Engineer: How does a helical binder grip a surface that mixes tyrosine rings and a proline with exposed charges, where water competes for every polar contact? The target is the aspartate carbamoyltransferase catalytic subunit from Wolbachia sp. subsp. Brugia malayi, and the binder is an 82-residue minibinder.

Target sequence: MSNRKDLLSVLDFTVNDVGNIIELAGQYLENKAANGRILENKTVINLFFEDSTRTLTSFEMAAKSLGANVVTLPVKSSSINKGEDLTDMIKTLNAMNPDYIVVRQKSSGIVNMLAKHVSCLLINAGDGSSEHPTQALADYFVISSHKKQIKNLKIVICGDILHSRVARSNIRLLKMFGAKICLVAPPTLICKHFPEVDSIYYSLIEGIKDADVIMLLRLQKERMNSGCFIPSNREYFYLYGLDSQKLLCAKSNAIVMHPGPINRGIEISSDITDHIILQQVEFGLAIRKAVLHYYRPC

Starting binder: MSEEQEKKFEKEFDKLMEELKEPHEQAREYDEEIEELENGDLDEDSKEIIEELEERLEEIWEYIYEIILKYQKRFDEIEEEQ

Analyst: It needs to cover nonpolar patches while giving polar groups well-placed partners. All structures and outcomes here are computed, not measured.

Engineer: The first trial changes binder glutamate 10 to aspartate. Glu10, in helix 1, hydrogen-bonds to target His193. Where does this land relative to the starting design?

Analyst: Above it in predicted binding, so Asp10 is carried forward. The hydrogen bond survives, and binder Phe9 now also rests against His193. The shorter side chain may hold the same bond with less flexibility to give up.

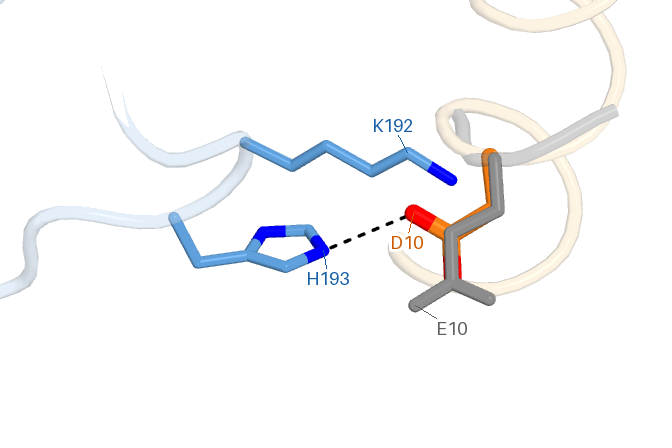
Glutamate 10 to aspartate beside target Lys192 and His193, with the old side chain gray, the new one orange and target residues blue. In every panel, a dashed line is a polar contact in that particular model; the description keeps to bonds found in a majority of the models.

Engineer: In helix 2, Glu62 lies against target Tyr238 and hydrogen-bonds to it. Will glutamate 62 to tyrosine let the binder engage more strongly?

Analyst: No, about as strongly in the prediction, so Glu62 stays. The new ring only grazes Tyr238, which suggests the old contacts contribute little.

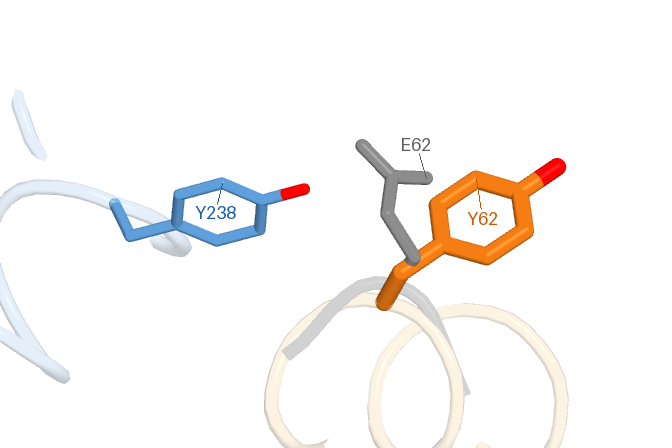
Glutamate 62 to tyrosine, with target Tyr238.

Engineer: Ala27, in helix 1, hardly reaches target Glu235. Should I expect alanine 27 to serine to boost binding?

Analyst: Yes, a boost is predicted, and Ser27 joins the best design so far. Its hydroxyl hydrogen-bonds to Glu235, probably helping because it gives that carboxylate a partner with little added bulk. Binder Asp31 meanwhile trades its hydrogen bond to target Ser232 for simple packing.

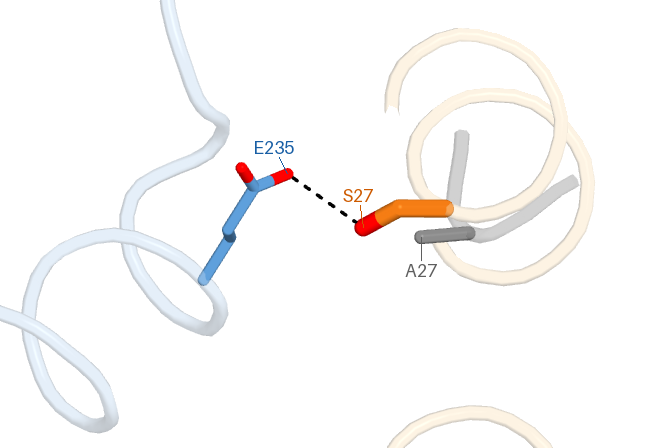
Alanine 27 to serine, with target Glu235.

Engineer: Leu69, in helix 2, only brushes target Ser203 and Glu206. Hypothetically, would leucine 69 to methionine make binding worse or better?

Analyst: Neither, as modelled, so Leu69 remains. Methionine settles against Glu206, but a nonpolar chain probably gains little from a charged neighbor.

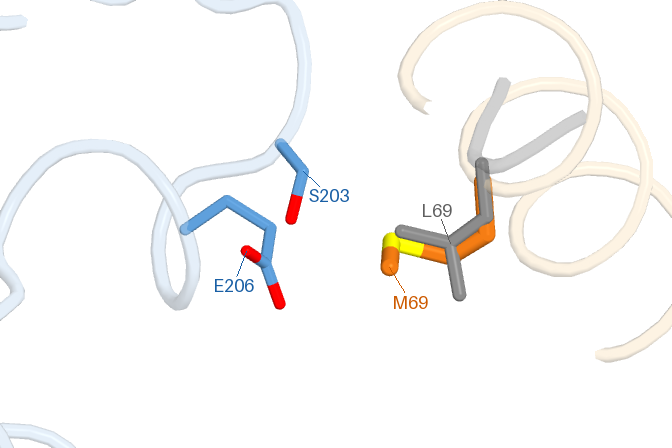
Leucine 69 to methionine, with target Ser203 and Glu206.

Engineer: Phe75, in helix 2, rests on target Tyr202. Is the phenylalanine 75 to tyrosine variant predicted to be the better binder?

Analyst: No, it is predicted to be far worse, and Phe75 stays. The ring still meets Tyr202. Elsewhere, binder Phe9 loses target Lys192, while binder Arg28 gains packing on target Phe229 and Asp31 regains its bond to Ser232. These shifts don't readily explain so large a drop, though the added hydroxyl may be costly to accommodate without a partner.

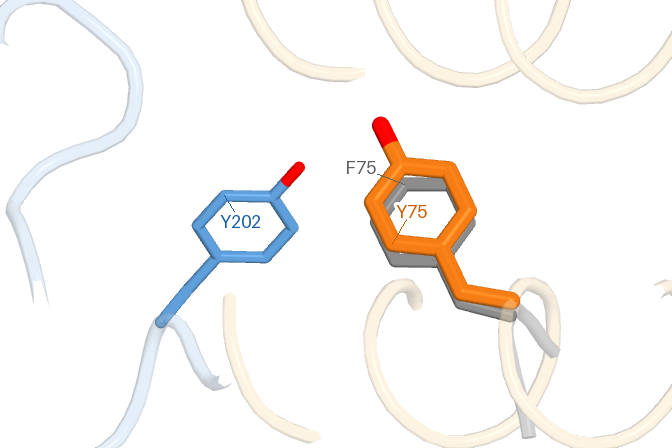
Phenylalanine 75 to tyrosine, with target Tyr202.

Engineer: The next trial combines aspartate 31 to glutamine, isoleucine 34 to aspartate and glutamate 58 to leucine. In helix 1, Asp31 touches target Ser232 and forms a salt bridge with target Arg234, which Ile34 lies against. In helix 2, Glu58 contacts target Tyr238. What is your verdict?

Analyst: Unfavorable; predicted binding goes down, and none is kept. Gln31 hydrogen-bonds to Ser232 and packs against Arg234, Asp34 takes over the salt bridge, and Leu58 still contacts Tyr238. Moving the charge may cost nonpolar cover for the arginine, and aspartate is a poor helix former, but no single change can be blamed.

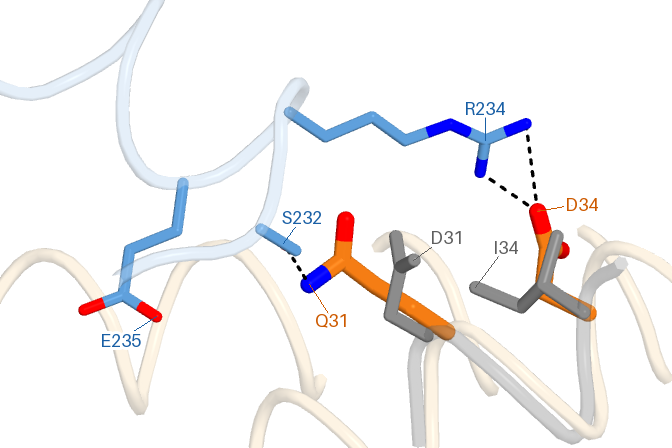
Aspartate 31 to glutamine and isoleucine 34 to aspartate, with target Ser232, Arg234 and Glu235.

Engineer: Trp61, in helix 2, spans target Arg234, Glu235 and Tyr238. Where does tryptophan 61 to phenylalanine land relative to the best design so far?

Analyst: On par in the prediction, so Trp61 is retained. Phenylalanine reaches the same residues, suggesting that the larger ring system is not essential.

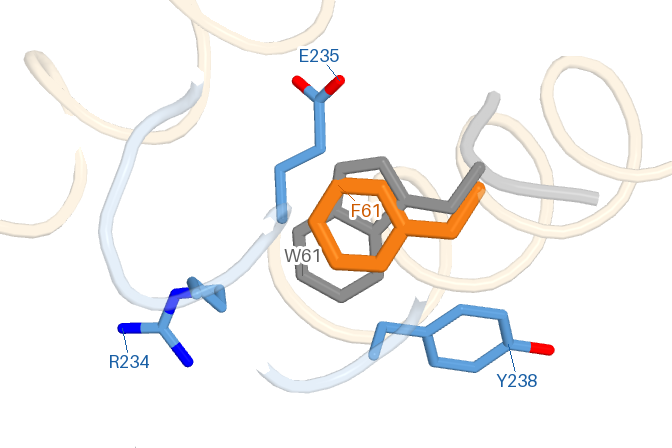
Tryptophan 61 to phenylalanine, with target Arg234, Glu235 and Tyr238.

Engineer: Back to Glu62, with its packing and hydrogen bond to target Tyr238. Will glutamate 62 to glutamine strengthen engagement?

Analyst: No, modelled binding is about the same, and Glu62 stays. The amide keeps the hydrogen bond but loses the packing, so the negative charge seems dispensable.

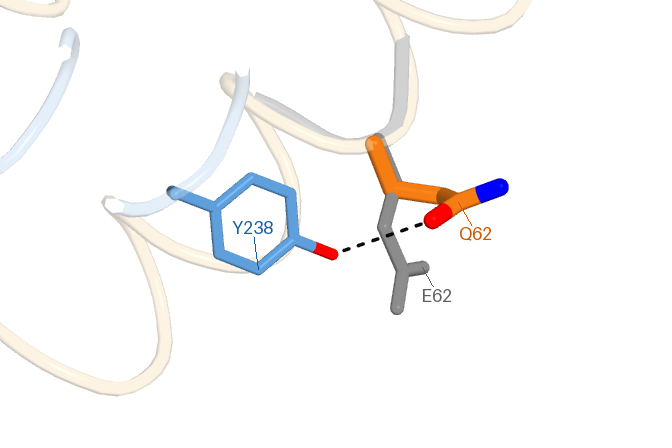
Glutamate 62 to glutamine, with target Tyr238.

Engineer: Met17, in helix 1, covers target Pro187 and Thr188. Should I expect a boost from methionine 17 to isoleucine?

Analyst: No, expect no change, so Met17 remains. The shorter, branched isoleucine keeps Pro187 and gives up Thr188, hinting that the proline is the more useful contact.

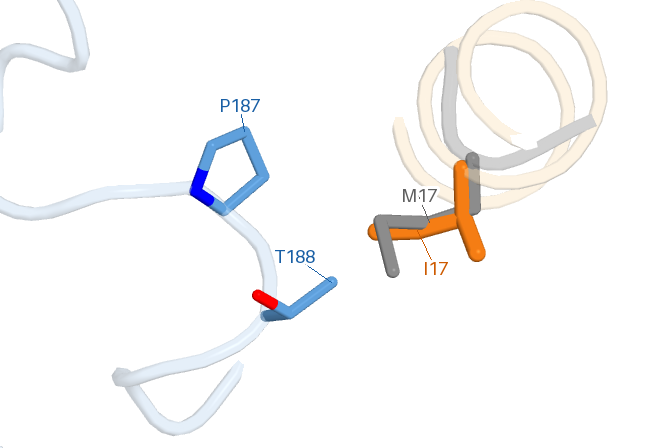
Methionine 17 to isoleucine, with target Pro187 and Thr188.

Engineer: Phe13, in helix 1, sits against target Pro187, Lys192 and Tyr202. Would phenylalanine 13 to asparagine make binding worse or better?

Analyst: Far worse, by prediction, so it is dropped. Asparagine hydrogen-bonds to Tyr202 but loses the ring's packing. Binder Phe9 also leaves target His193, and Glu62 loses its hydrogen bond, while binder Leu16, His24 and Asp31 pick up packing contacts. A small amide probably cannot replace a broad nonpolar face laid over the proline, the tyrosine and the lysine's carbon chain.

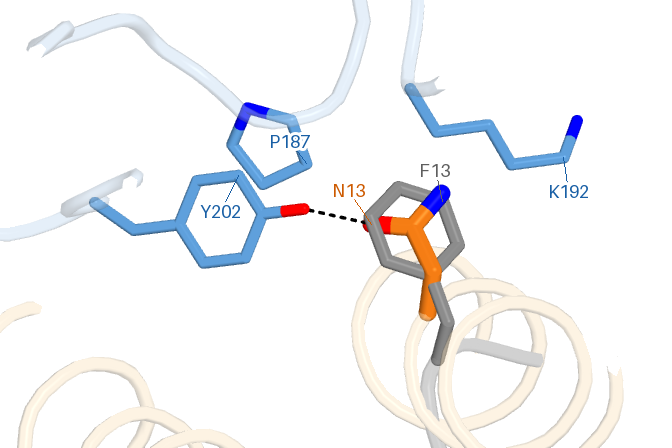
Phenylalanine 13 to asparagine, with target Pro187, Lys192 and Tyr202.

Engineer: Now take glutamate 6 to isoleucine, phenylalanine 13 to tryptophan and isoleucine 68 to asparagine together. Glu6, in helix 1, touches target His193, and Phe13 has the contacts just described. Ile68, in helix 2, lies against target Tyr202 and Ser203. Is this predicted to be the better binder?

Analyst: Yes, predicted better, and all three are carried forward. Ile6 scarcely touches His193, while Trp13 keeps Pro187, Lys192 and Tyr202. Asn68 packs against Pro187 and Tyr202, and hydrogen-bonds to the Tyr202 backbone and to target Tyr240. Binder Asp10 now lies against Lys192 and takes over its salt bridge from binder Asp14, and binder Gln72 gains packing on Tyr202. A broader ring and a well-partnered amide could both help, but the credit belongs to the set.

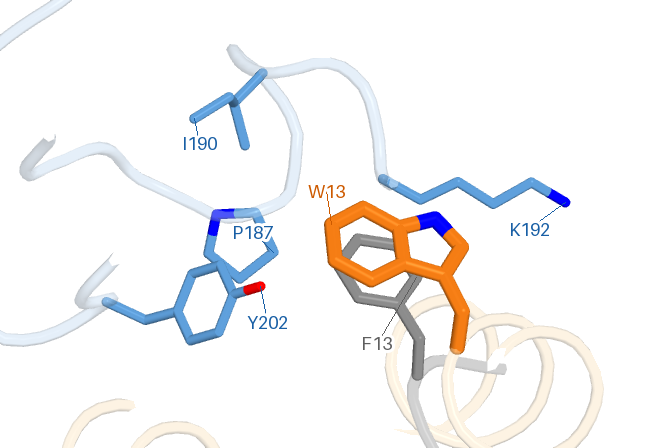
Phenylalanine 13 to tryptophan, with target Pro187, Ile190, Lys192 and Tyr202.

Engineer: In this design, Ile34 only skims target Arg234. What verdict would you give isoleucine 34 to leucine?

Analyst: Neutral; predicted binding is flat, and Ile34 stays. Leucine packs against Arg234 and binder Leu69 reaches target Glu206, but binder Glu54 loses its salt bridge to the arginine. The gains and the loss may cancel.

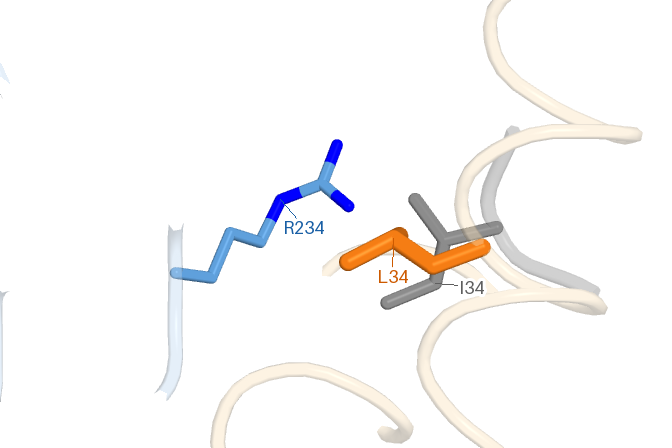
Isoleucine 34 to leucine, with target Arg234.

Engineer: Gln72, in helix 2, hydrogen-bonds to the backbone of target Ile200 and Tyr202 and rests against Tyr201 and Tyr202. Where does glutamine 72 to arginine land?

Analyst: Level with the best design so far in the prediction, so Gln72 remains. Arginine keeps the Ile200 bond and the Tyr202 packing but loses the rest, and binder Met17 slips off target Thr188. A long hydrogen-bond donor seems sufficient here.

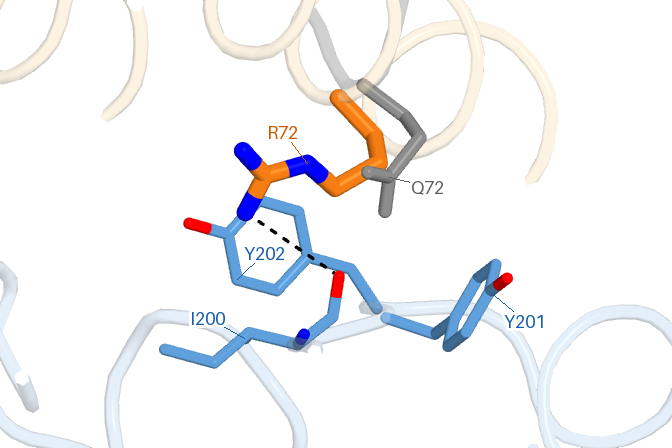
Glutamine 72 to arginine, with target Ile200, Tyr201 and Tyr202.

Engineer: Glu62 still touches and hydrogen-bonds to target Tyr238. Will glutamate 62 to isoleucine let the binder engage more strongly?

Analyst: No, about as strongly, as computed, and it isn't adopted. Isoleucine makes only glancing contact with Tyr238. With aromatic, amide and aliphatic replacements all comparable, this position appears to carry little weight.

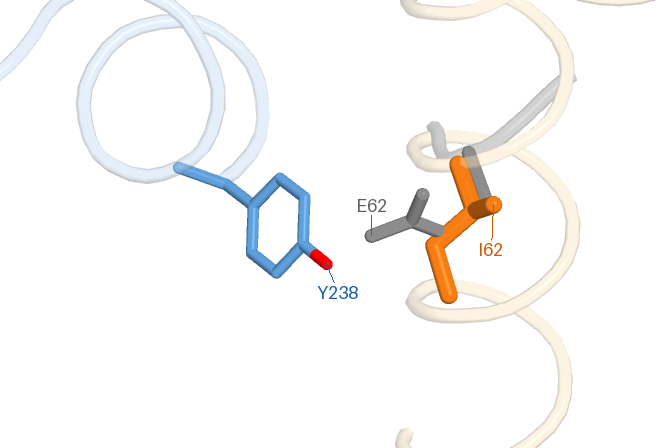
Glutamate 62 to isoleucine, with target Tyr238.

Engineer: Glu25, in helix 1, has no lasting contact with the target. Should I expect glutamate 25 to tyrosine to boost binding?

Analyst: No, expect no change, so Glu25 stays. Tyrosine finds no steady contact either, presumably because the position is out of reach.

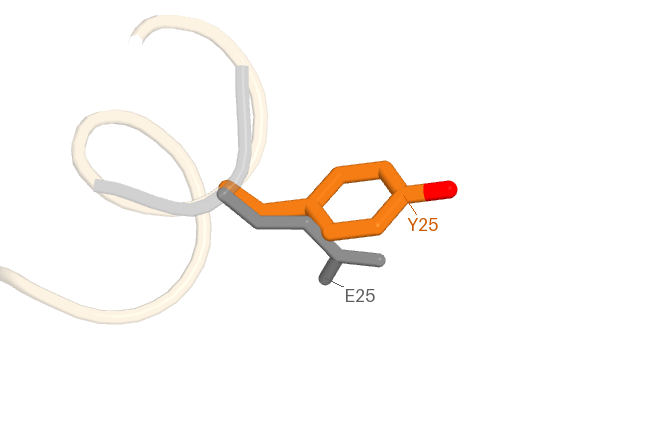
Glutamate 25 to tyrosine, with no target residue close enough to draw.

Engineer: Leu69 remains at the fringe of target Ser203 and Glu206. Would leucine 69 to glutamine be worse or better?

Analyst: Neither, in the prediction, and Leu69 is kept. Glutamine hydrogen-bonds to Ser203, and binder Arg28 meets target Phe229. As with methionine, an extra contact at this edge may be worth no more than the water it displaces.

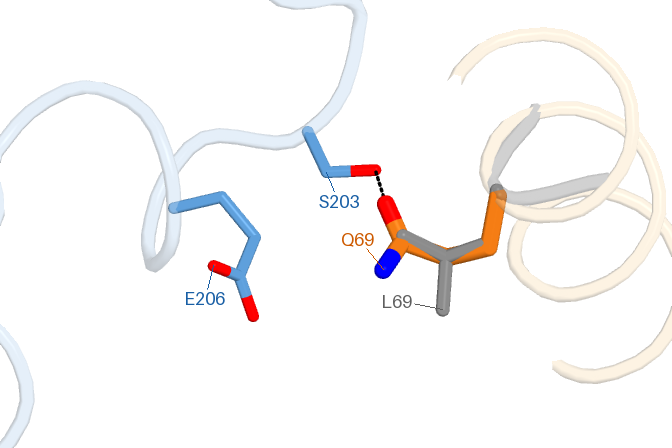
Leucine 69 to glutamine, with target Ser203 and Glu206.

Engineer: Trp61 still covers target Arg234, Glu235 and Tyr238. Is tryptophan 61 to leucine predicted to give the better binder?

Analyst: No, it is predicted comparable, so Trp61 stays. Leucine holds Glu235 and Tyr238, binder Leu57 picks up Arg234, and Asn68 loses its backbone hydrogen bond. Taken with phenylalanine, this suggests that nonpolar bulk suffices without a ring.

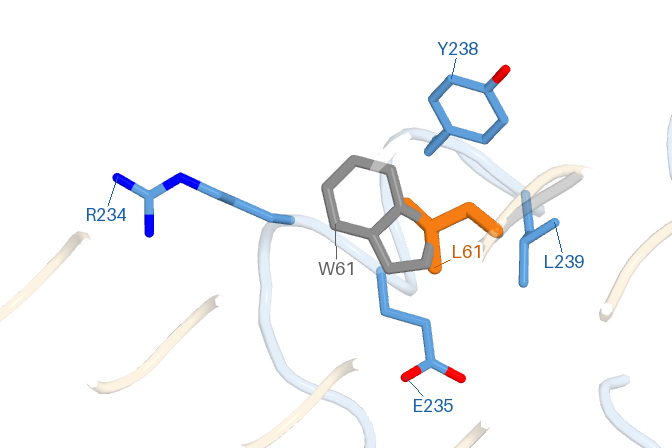
Tryptophan 61 to leucine, with target Arg234, Glu235, Tyr238 and Leu239.

Engineer: Which design is best overall?

Analyst: The one carrying Ile6, Asp10, Trp13, Ser27 and Asn68. It is predicted to bind far better than the start, with a confidently modelled interface.

Final binder: MSEEQIKKFDKEWDKLMEELKEPHEQSREYDEEIEELENGDLDEDSKEIIEELEERLEEIWEYIYEINLKYQKRFDEIEEEQ

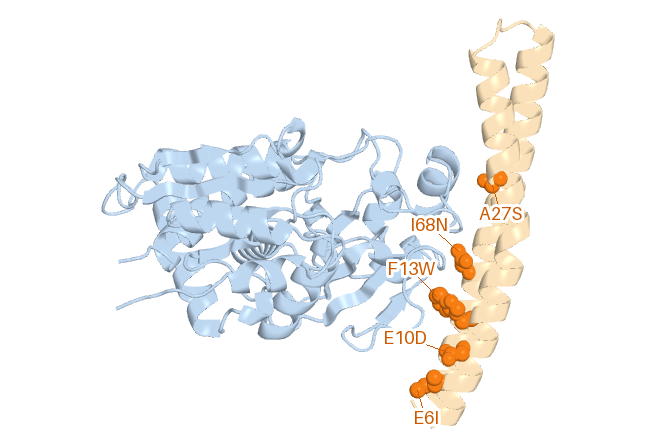
The final complex, with the target pale blue, the binder pale orange and side chains that differ from the start as orange spheres.

Engineer: So what does this target want from a binder?

Analyst: The predictions favor a large aromatic at binder position 13 over target Pro187, Lys192 and Tyr202, with phenylalanine at 75 against Tyr202. Around them they favor well-placed polar groups: Asp10 by target Lys192 and His193, Ser27 by target Glu235, and glutamine or arginine at 72 along the target backbone. Asn68 fits too, though its benefit is never isolated.

Target Arg234 is met by binder Asp31, Glu38 and Glu54. Binder positions 17, 34 and 61 accept the nonpolar alternatives tried, while 25, 62 and 69 seem to offer little. The predictions argue against a small polar residue at 13, an added hydroxyl at 75, and the combination of Gln31, Asp34 and Leu58.